Interviewer: Which surface of the target does the binder cover?

Designer: A patch made mostly of loops on gamma-glutamyl-hercynylcysteine sulfoxide hydrolase from Mycobacterium tuberculosis. It offers aromatic and aliphatic side chains, accessible backbone and an aspartate to two helices of a 66-residue minibinder. All structures and binding changes here are computed predictions, not observations.

Interviewer: The target sequence is: MCRHLGWLGAQVAVSSLVLDPPQGLRVQSYAPRRQKHGLMNADGWGVGFFDGAIPRRWRSAAPLWGDTSFHSVAPALRSHCILAAVRSATVGMPIEVSATPPFTDGHWLLAHNGVVDRAVLPAGPAAESVCDSAILAATIFAHGLDALGDTIVKVGAADPNARLNILAANGSRLIATTWGDTLSILRRADGVVLASEPYDDDSGWGDVPDRHLVEVTQKGVTLTALDRAKGPR

The binder starts as: SRRERELRAVEELIRPLEVTLRRIKKRLAEEDDGDSEEAKILTHEIRRNRQHLKGYYEQRERLRRQ

In silico complex, binder last:
Amino acid sequence: MCRHLGWLGAQVAVSSLVLDPPQGLRVQSYAPRRQKHGLMNADGWGVGFFDGAIPRRWRSAAPLWGDTSFHSVAPALRSHCILAAVRSATVGMPIEVSATPPFTDGHWLLAHNGVVDRAVLPAGPAAESVCDSAILAATIFAHGLDALGDTIVKVGAADPNARLNILAANGSRLIATTWGDTLSILRRADGVVLASEPYDDDSGWGDVPDRHLVEVTQKGVTLTALDRAKGPR
Amino acid sequence: SRRERELRAVEELIRPLEVTLRRIKKRLAEEDDGDSEEAKILTHEIRRNRQHLKGYYEQRERLRRQ
């Protein structure tokens, strides 16, 4: 389980999304408000940001809440596209930098909020870590992000207990899924925020329904349902 | 002083973790099935929270002895 946040818009400081909001990811690392499983995200943090189309990452296996280097540097890191996360490791998974989101294929940044049985994932794609989220990231990268919706539906069918909230960014797009946990949207004058939960009490936050794909581009925000077949109500 | 600022900084890390630890223990005590996924997550969180607190308590004691 983790909390993640994505930004696409004007150049903004990482601190303005992660530290400055009253309920930002720093606070969500020890006191999340809408987290469905557990109450801490203390097993690492990561910030990915884009220099044009080039993804850059800064990650740690330590908690975010007390990281003085992050507090010093984050105001100086500015980008038009940012993906940040705080990690709660699945029980039995390693706590290490290689297991800490965001993951990358050199083009995309990706975070996973949830859990998945590694046994339902293909063995072939190279992953950054043995943790379930890293193997899932490698699977998604191998199929490509345009296939994200189809990939999530197939994994969810193979593992009915999986939680498969994805957030991915490439410098010009944010793509996200809801599959077992929350996602909220804030449309600002200067850009769009996707977040596991709102970082403040702004009345403009809206919720994404479960089982949806969200895409953000300069053209706006689209939502698409992931479950085409009607099941029992 | 520098020492006083450092003590305040470590205490600002300790306080919210102690609050969260109390909340985790309360939620675990309310869990009907001690072997549920949620109970396992909360048990893991108690262990991790205590590990972080132990480190901060040792830091606070070192600063107090200076």

Each step alters the template, meaning the best design so far. What happens with E38A+R48F+Y56F?

Designer: Binder E38 hydrogen-bonds to target H37 and the G38 backbone, R48 forms a salt bridge with target D43, and Y56 hydrogen-bonds to target W65. With the swaps, computed binding goes down sharply. The binder can no longer be placed reliably, so its new contacts are unknown. Removing several polar anchors together is the likely cause.

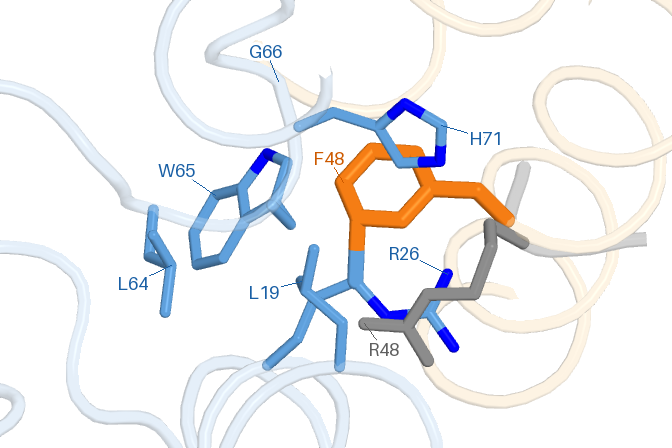
R48F, with the old binder overlaid on the new pose, the old side chain gray, the new one orange, and target residues including R26, W65 and H71 blue. Throughout, dashed lines are the polar contacts of just the one model drawn; only those that persist from model to model count as bonds in the text.

Interviewer: And E37D+E38M?

Designer: Binder E37 pairs with target R163, while E38 holds target H37 and G38. This version is predicted to bind worse. The shorter D37 finds no lasting partner, and M38 rests on H37 without hydrogen bonds. The lost polar contacts may add up, but neither swap can be blamed alone.

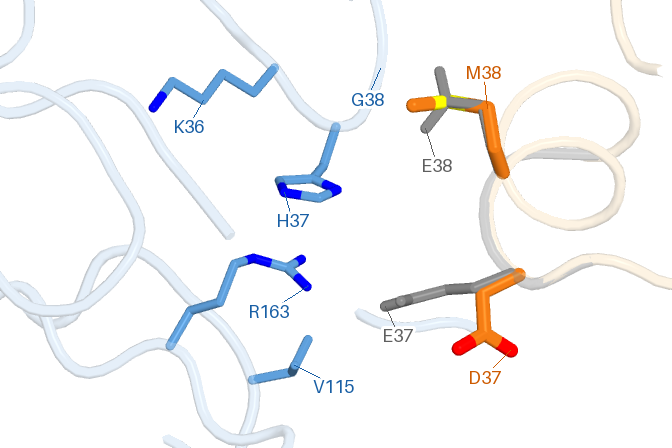
E37D+E38M near target H37, G38 and R163.

Interviewer: What about P16I+L17Y+R27L, on the first helix?

Designer: The old residues lie against target Y30, W65 and L39, respectively. Predicted binding is greatly reduced. Those contacts persist and I16 also reaches W65, but binder H52 and Y56 lose W65, and binder T20 loses its hydrogen bond to the Y30 backbone. Extra bulk around the tryptophan may displace its other partners.

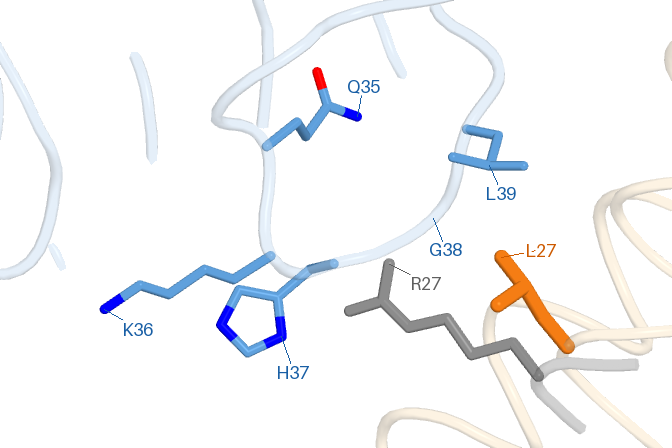
R27L beside the target stretch from Q35 to L39.

Interviewer: How does L13M+I41V+R48N fare?

Designer: Binder L13 touches target W65, I41 touches target H37, and R48 pairs with target D43. Predicted binding is essentially unchanged. M13 spans target Y30 and W65, while V41 and N48 only graze the surface. Binder R23 and R27 gain hydrogen bonds to target backbone, perhaps offsetting losses that include the salt bridges to D43 and R163.

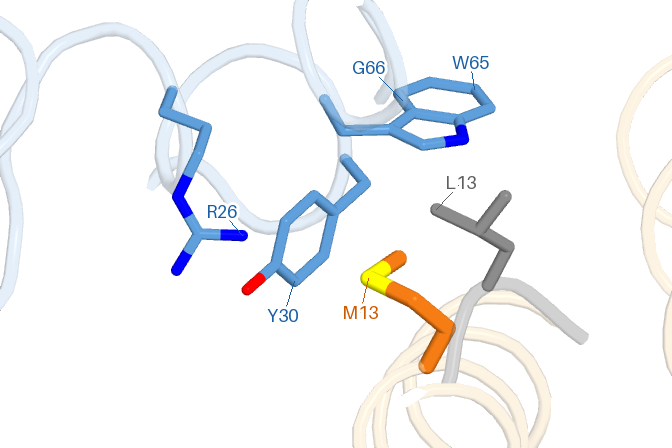
L13M with target R26, Y30, W65 and G66.

Interviewer: And E45M+H52W, on the second helix?

Designer: Binder E45 hydrogen-bonds to the backbone of target L39 and M40, and H52 sits against target P63 and W65. The pair scores below the template. Both new residues keep the packing, but the backbone bonds disappear, as does the salt bridge to target R163. Methionine probably leaves the loop's polar backbone without a suitable partner.

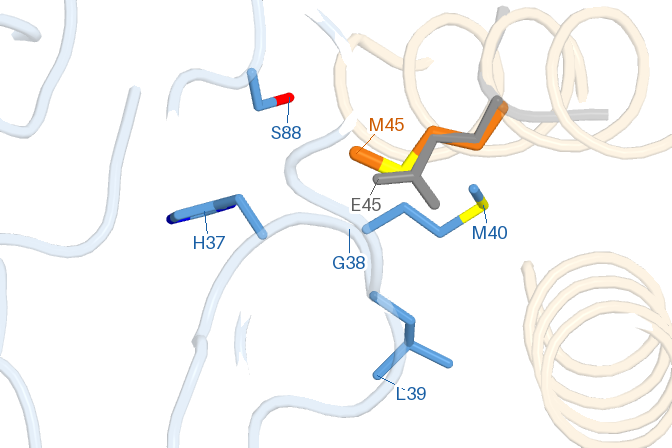
E45M with target G38, L39, M40 and S88.

Interviewer: What does E38L+E45Q do?

Designer: Both binder glutamates hydrogen-bond to the target loop running from H37 to M40. Computed binding stays about level. L38 only leans on H37, whereas Q45 keeps the backbone bonds and adds one to target S88, since an amide can donate as well as accept. That gain may balance the bonds lost at binder positions 38 and 56. The starting design remains the template.

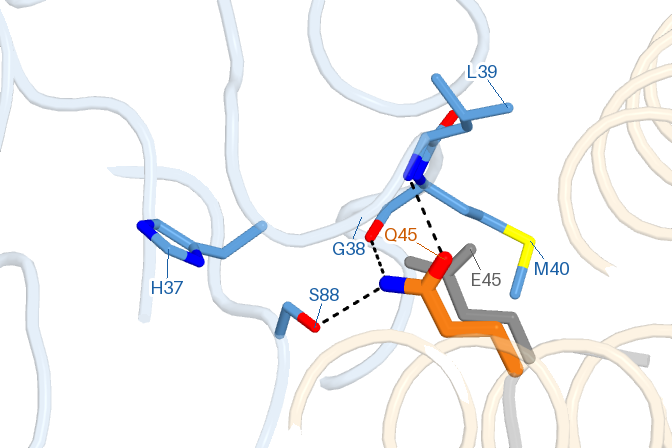
E45Q amid target H37 to M40 and S88.

Interviewer: What about L17V+H44V?

Designer: Binder L17 rests on target W65, and H44 on target V91. These swaps are predicted to weaken binding greatly. V17 touches target M40 and W65, V44 hardly reaches V91, and the whole binder shifts, losing its L13 packing on W65 and its E37 salt bridge. Valine is short and a poor helix former, and either trait could contribute.

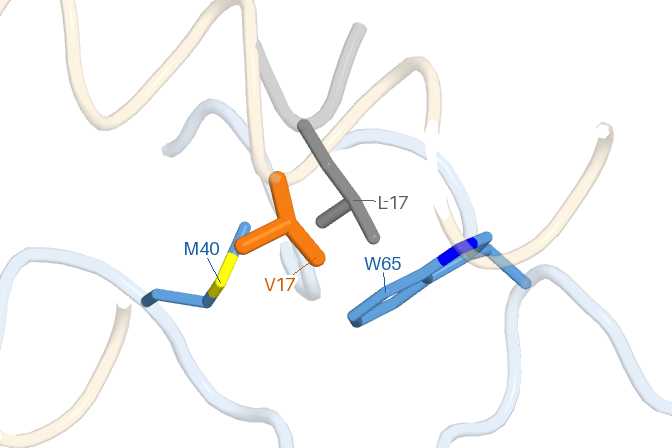
L17V with target M40 and W65.

Interviewer: And R27K+H44R+E45Q?

Designer: Binder R27 lies on target L39, H44 on target V91, and E45 bonds to the target's L39 and M40 backbone. Computed binding goes up, and all three swaps enter the template. K27 keeps L39, Q45 again adds target S88, and R44 retains V91 while forming a salt bridge with target D43. The added polar contacts plausibly explain the gain, though no swap is tested alone.

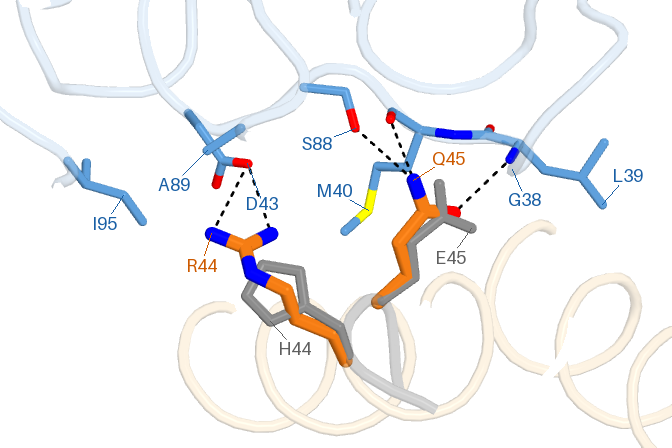
H44R+E45Q with target L39, M40, D43 and S88.

Interviewer: What comes of R44Y+H52F?

Designer: Binder R44 engages target D43 and V91, and H52 touches target P63 and W65. Predicted binding is slightly improved, making this the template. Y44 keeps V91 and trades the salt bridge for a hydrogen bond to D43. F52 adds target A42 to the histidine's contacts, and its nonpolar ring may suit that hydrophobic patch better.

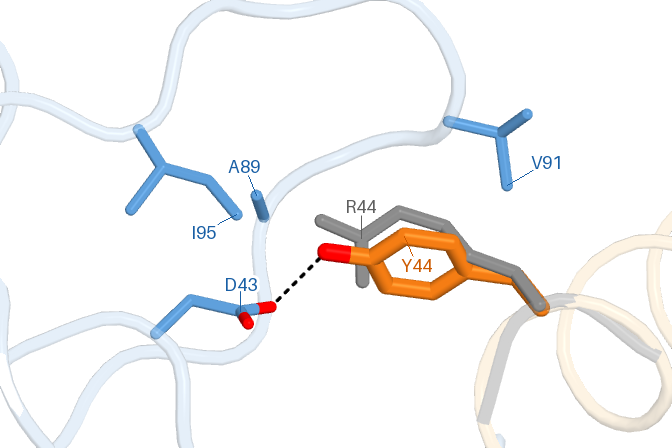
R44Y with target D43, A89, V91 and I95.

Interviewer: And P16I+Y44R?

Designer: Binder P16 sits on target Y30, while Y44 meets target D43 and V91. The result scores slightly above the template and replaces it. I16 stays on Y30, R44 regains its salt bridge, binder T20 and I24 return to target M40, and binder L13 reaches target G66. Removing a proline from the helix may let it settle more closely.

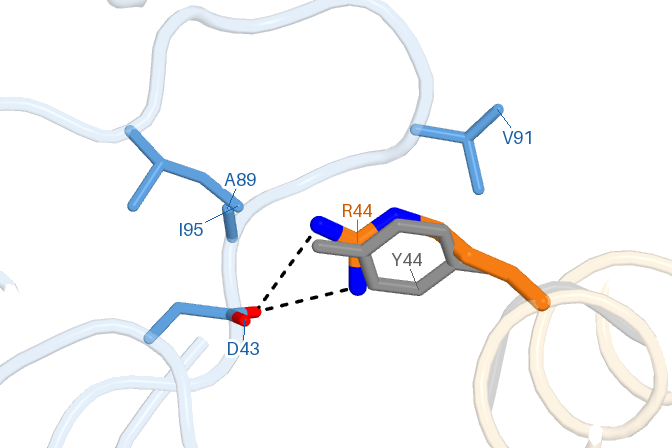
Y44R with target D43, A89, V91 and I95.

Interviewer: How does L13V+L17V compare?

Designer: Both binder leucines touch target W65, and L13 also meets target G66. The variant is predicted to bind worse. V17 keeps W65, but V13 only brushes its partners, and binder Q45 loses target S88. Despite some gains elsewhere, the valines seem too short to cover the tryptophan as the leucines do.

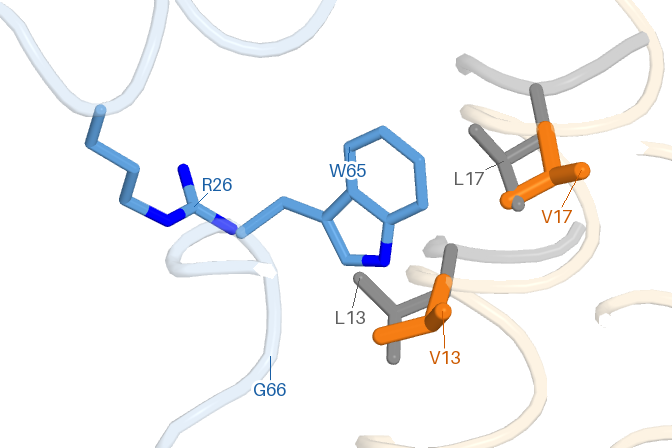
L13V+L17V near target R26, W65 and G66.

Interviewer: What about I16P+N49L?

Designer: Binder I16 contacts target Y30, and N49 contacts target M40. Predicted binding is about the same, so the template stays. Each replacement keeps its partner. Binder T20 and I24 lose M40, but binder L17 gains Y30 and R48 gains target I95, which may compensate. Any advantage of isoleucine over proline looks modest.

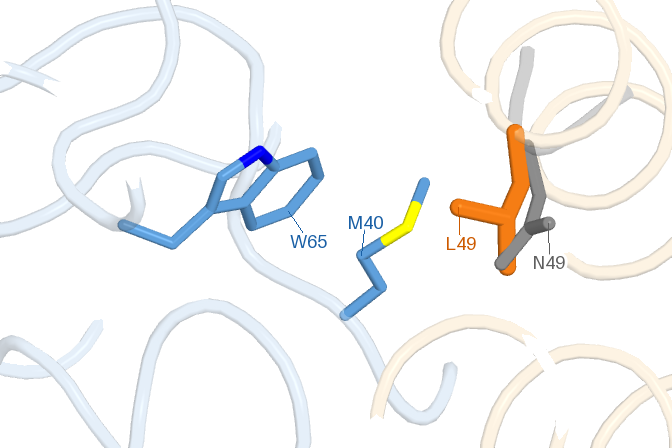
N49L beside target M40 and W65.

Interviewer: And Q45I+F52Y?

Designer: Binder Q45 hydrogen-bonds to target S88 and the L39 and M40 backbone, while F52 covers target A42, P63 and W65. This pair scores far below the template. Y52 adds a hydrogen bond to the A42 backbone, but I45 offers only packing, and binder T20 loses its bond to target Y30. As with methionine, a nonpolar residue at 45 probably fails to satisfy the loop, although the tyrosine may share the blame.

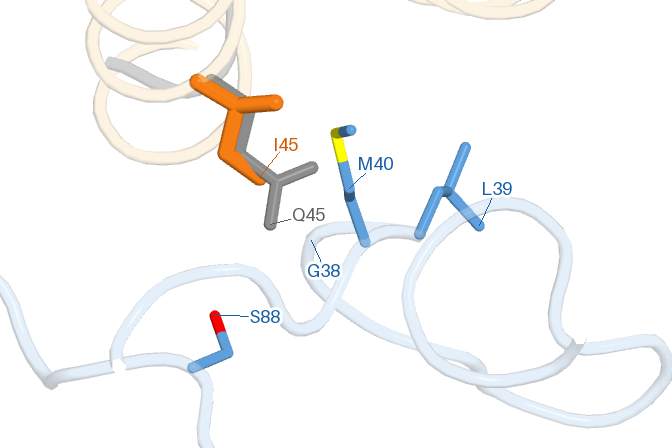
Q45I with target G38, L39, M40 and S88.

Interviewer: What happens with I16L+R44Y?

Designer: Binder I16 lies on target Y30, and R44 on target D43 and V91. Computed binding holds roughly steady, and neither swap is kept. L16 takes over Y30, while Y44 hydrogen-bonds to D43 and touches V91. Arginine and tyrosine seem nearly interchangeable here, perhaps because each joins a polar tip to a body that can pack.

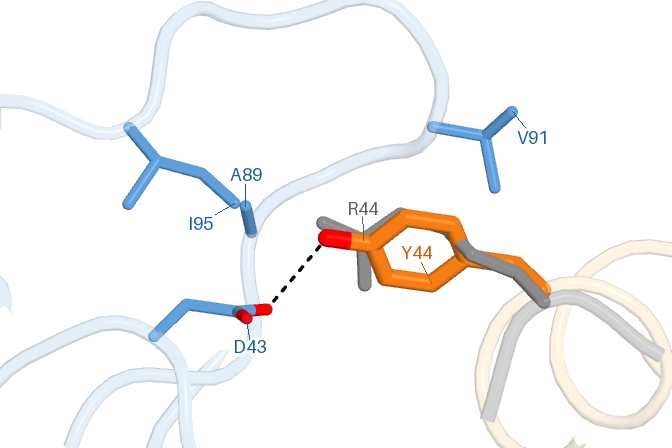
R44Y among target D43, A89, V91 and I95.

Interviewer: And K27F+I41Q?

Designer: Binder K27 rests on target L39, and I41 on target M1 and H37. Predicted binding is probably reduced. F27 keeps L39. Q41 keeps M1, exchanges H37 for target V91, and hydrogen-bonds to target S88 and the A89 backbone. These contacts do not readily explain a decline, though new hydrogen bonds need not repay the cost of shedding water.

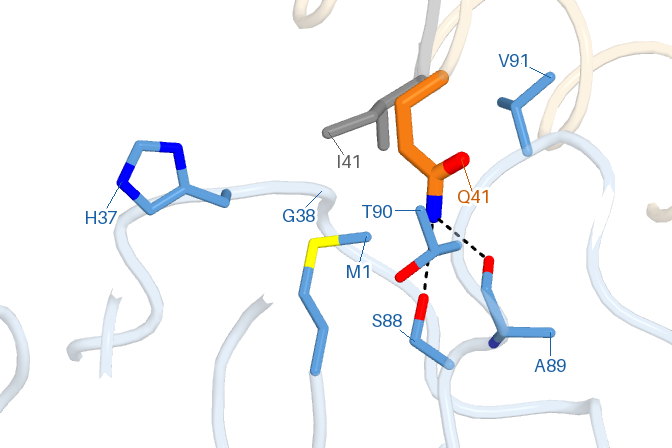
I41Q with target M1, H37, S88, A89 and V91.

Interviewer: What does L17S+K27Y+R44M do?

Designer: Binder L17 touches target W65, K27 touches target L39, and R44 engages target D43 and V91. Computed binding goes down. Y27 still meets L39, but S17 scarcely reaches W65, and M44 keeps only V91. Less cover for the tryptophan and the missing salt bridge are both plausible causes.

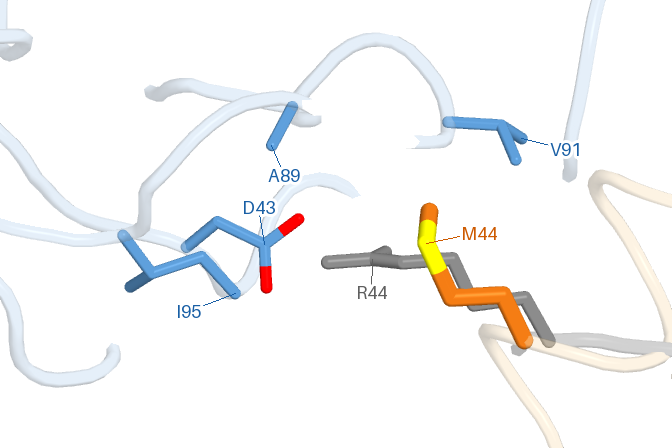
R44M with target D43, A89, V91 and I95.

Interviewer: And I16L+F52M?

Designer: Binder I16 sits against target Y30, and F52 against target A42, P63 and W65. The swaps are predicted to weaken binding slightly. Both replacements keep the same partners, so the contacts leave this unexplained. A rigid ring may simply fit that patch better than a flexible chain.

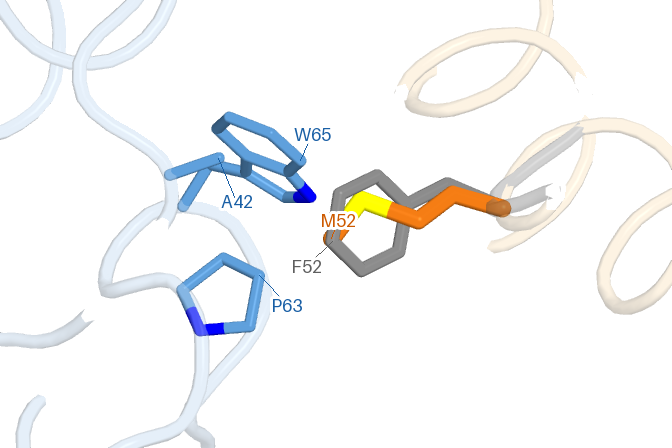
F52M with target A42, P63 and W65.

Interviewer: Which design comes out best overall?

Designer: The template carrying P16I+R27K+H44R+E45Q+H52F. It is predicted to bind far better than the start, and its interface is modelled with confidence.

Its sequence is: SRRERELRAVEELIRILEVTLRRIKKKLAEEDDGDSEEAKILTRQIRRNRQFLKGYYEQRERLRRQ

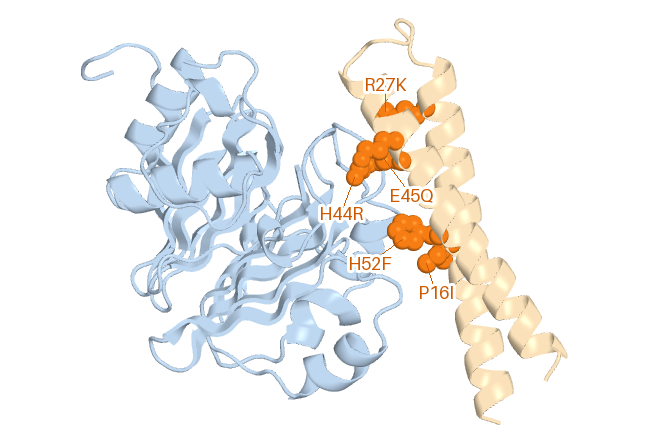
The whole final complex, with the target pale blue, the binder pale orange, and the side chains of P16I+R27K+H44R+E45Q+H52F as orange spheres.

Interviewer: So what does this target want from a binder?

Designer: The predictions favor a polar center with hydrophobic packing beside it, though grouped swaps make each position's role an inference. Binder position 45 needs a side chain that hydrogen-bonds to the target's L39 and M40 backbone, and glutamine also reaches target S88. Position 44 suits arginine or tyrosine, which span target D43 and V91.

Around target W65, the predictions favor leucines at binder positions 13 and 17 and phenylalanine at 52, with Y56 supplying a hydrogen bond. Methionine appears tolerable at 13, and position 16 accepts isoleucine, leucine or proline against target Y30. Binder T20, E37, E38 and R48 provide further polar anchors, while I24, K27 and N49 cover target L39 and M40.

The changes to avoid, on these predictions, are a nonpolar residue at 45, valine or methionine at 44, a smaller or much bulkier residue at 17, shortening both leucines beside W65, and stripping the polar groups from 38, 48 and 56 together.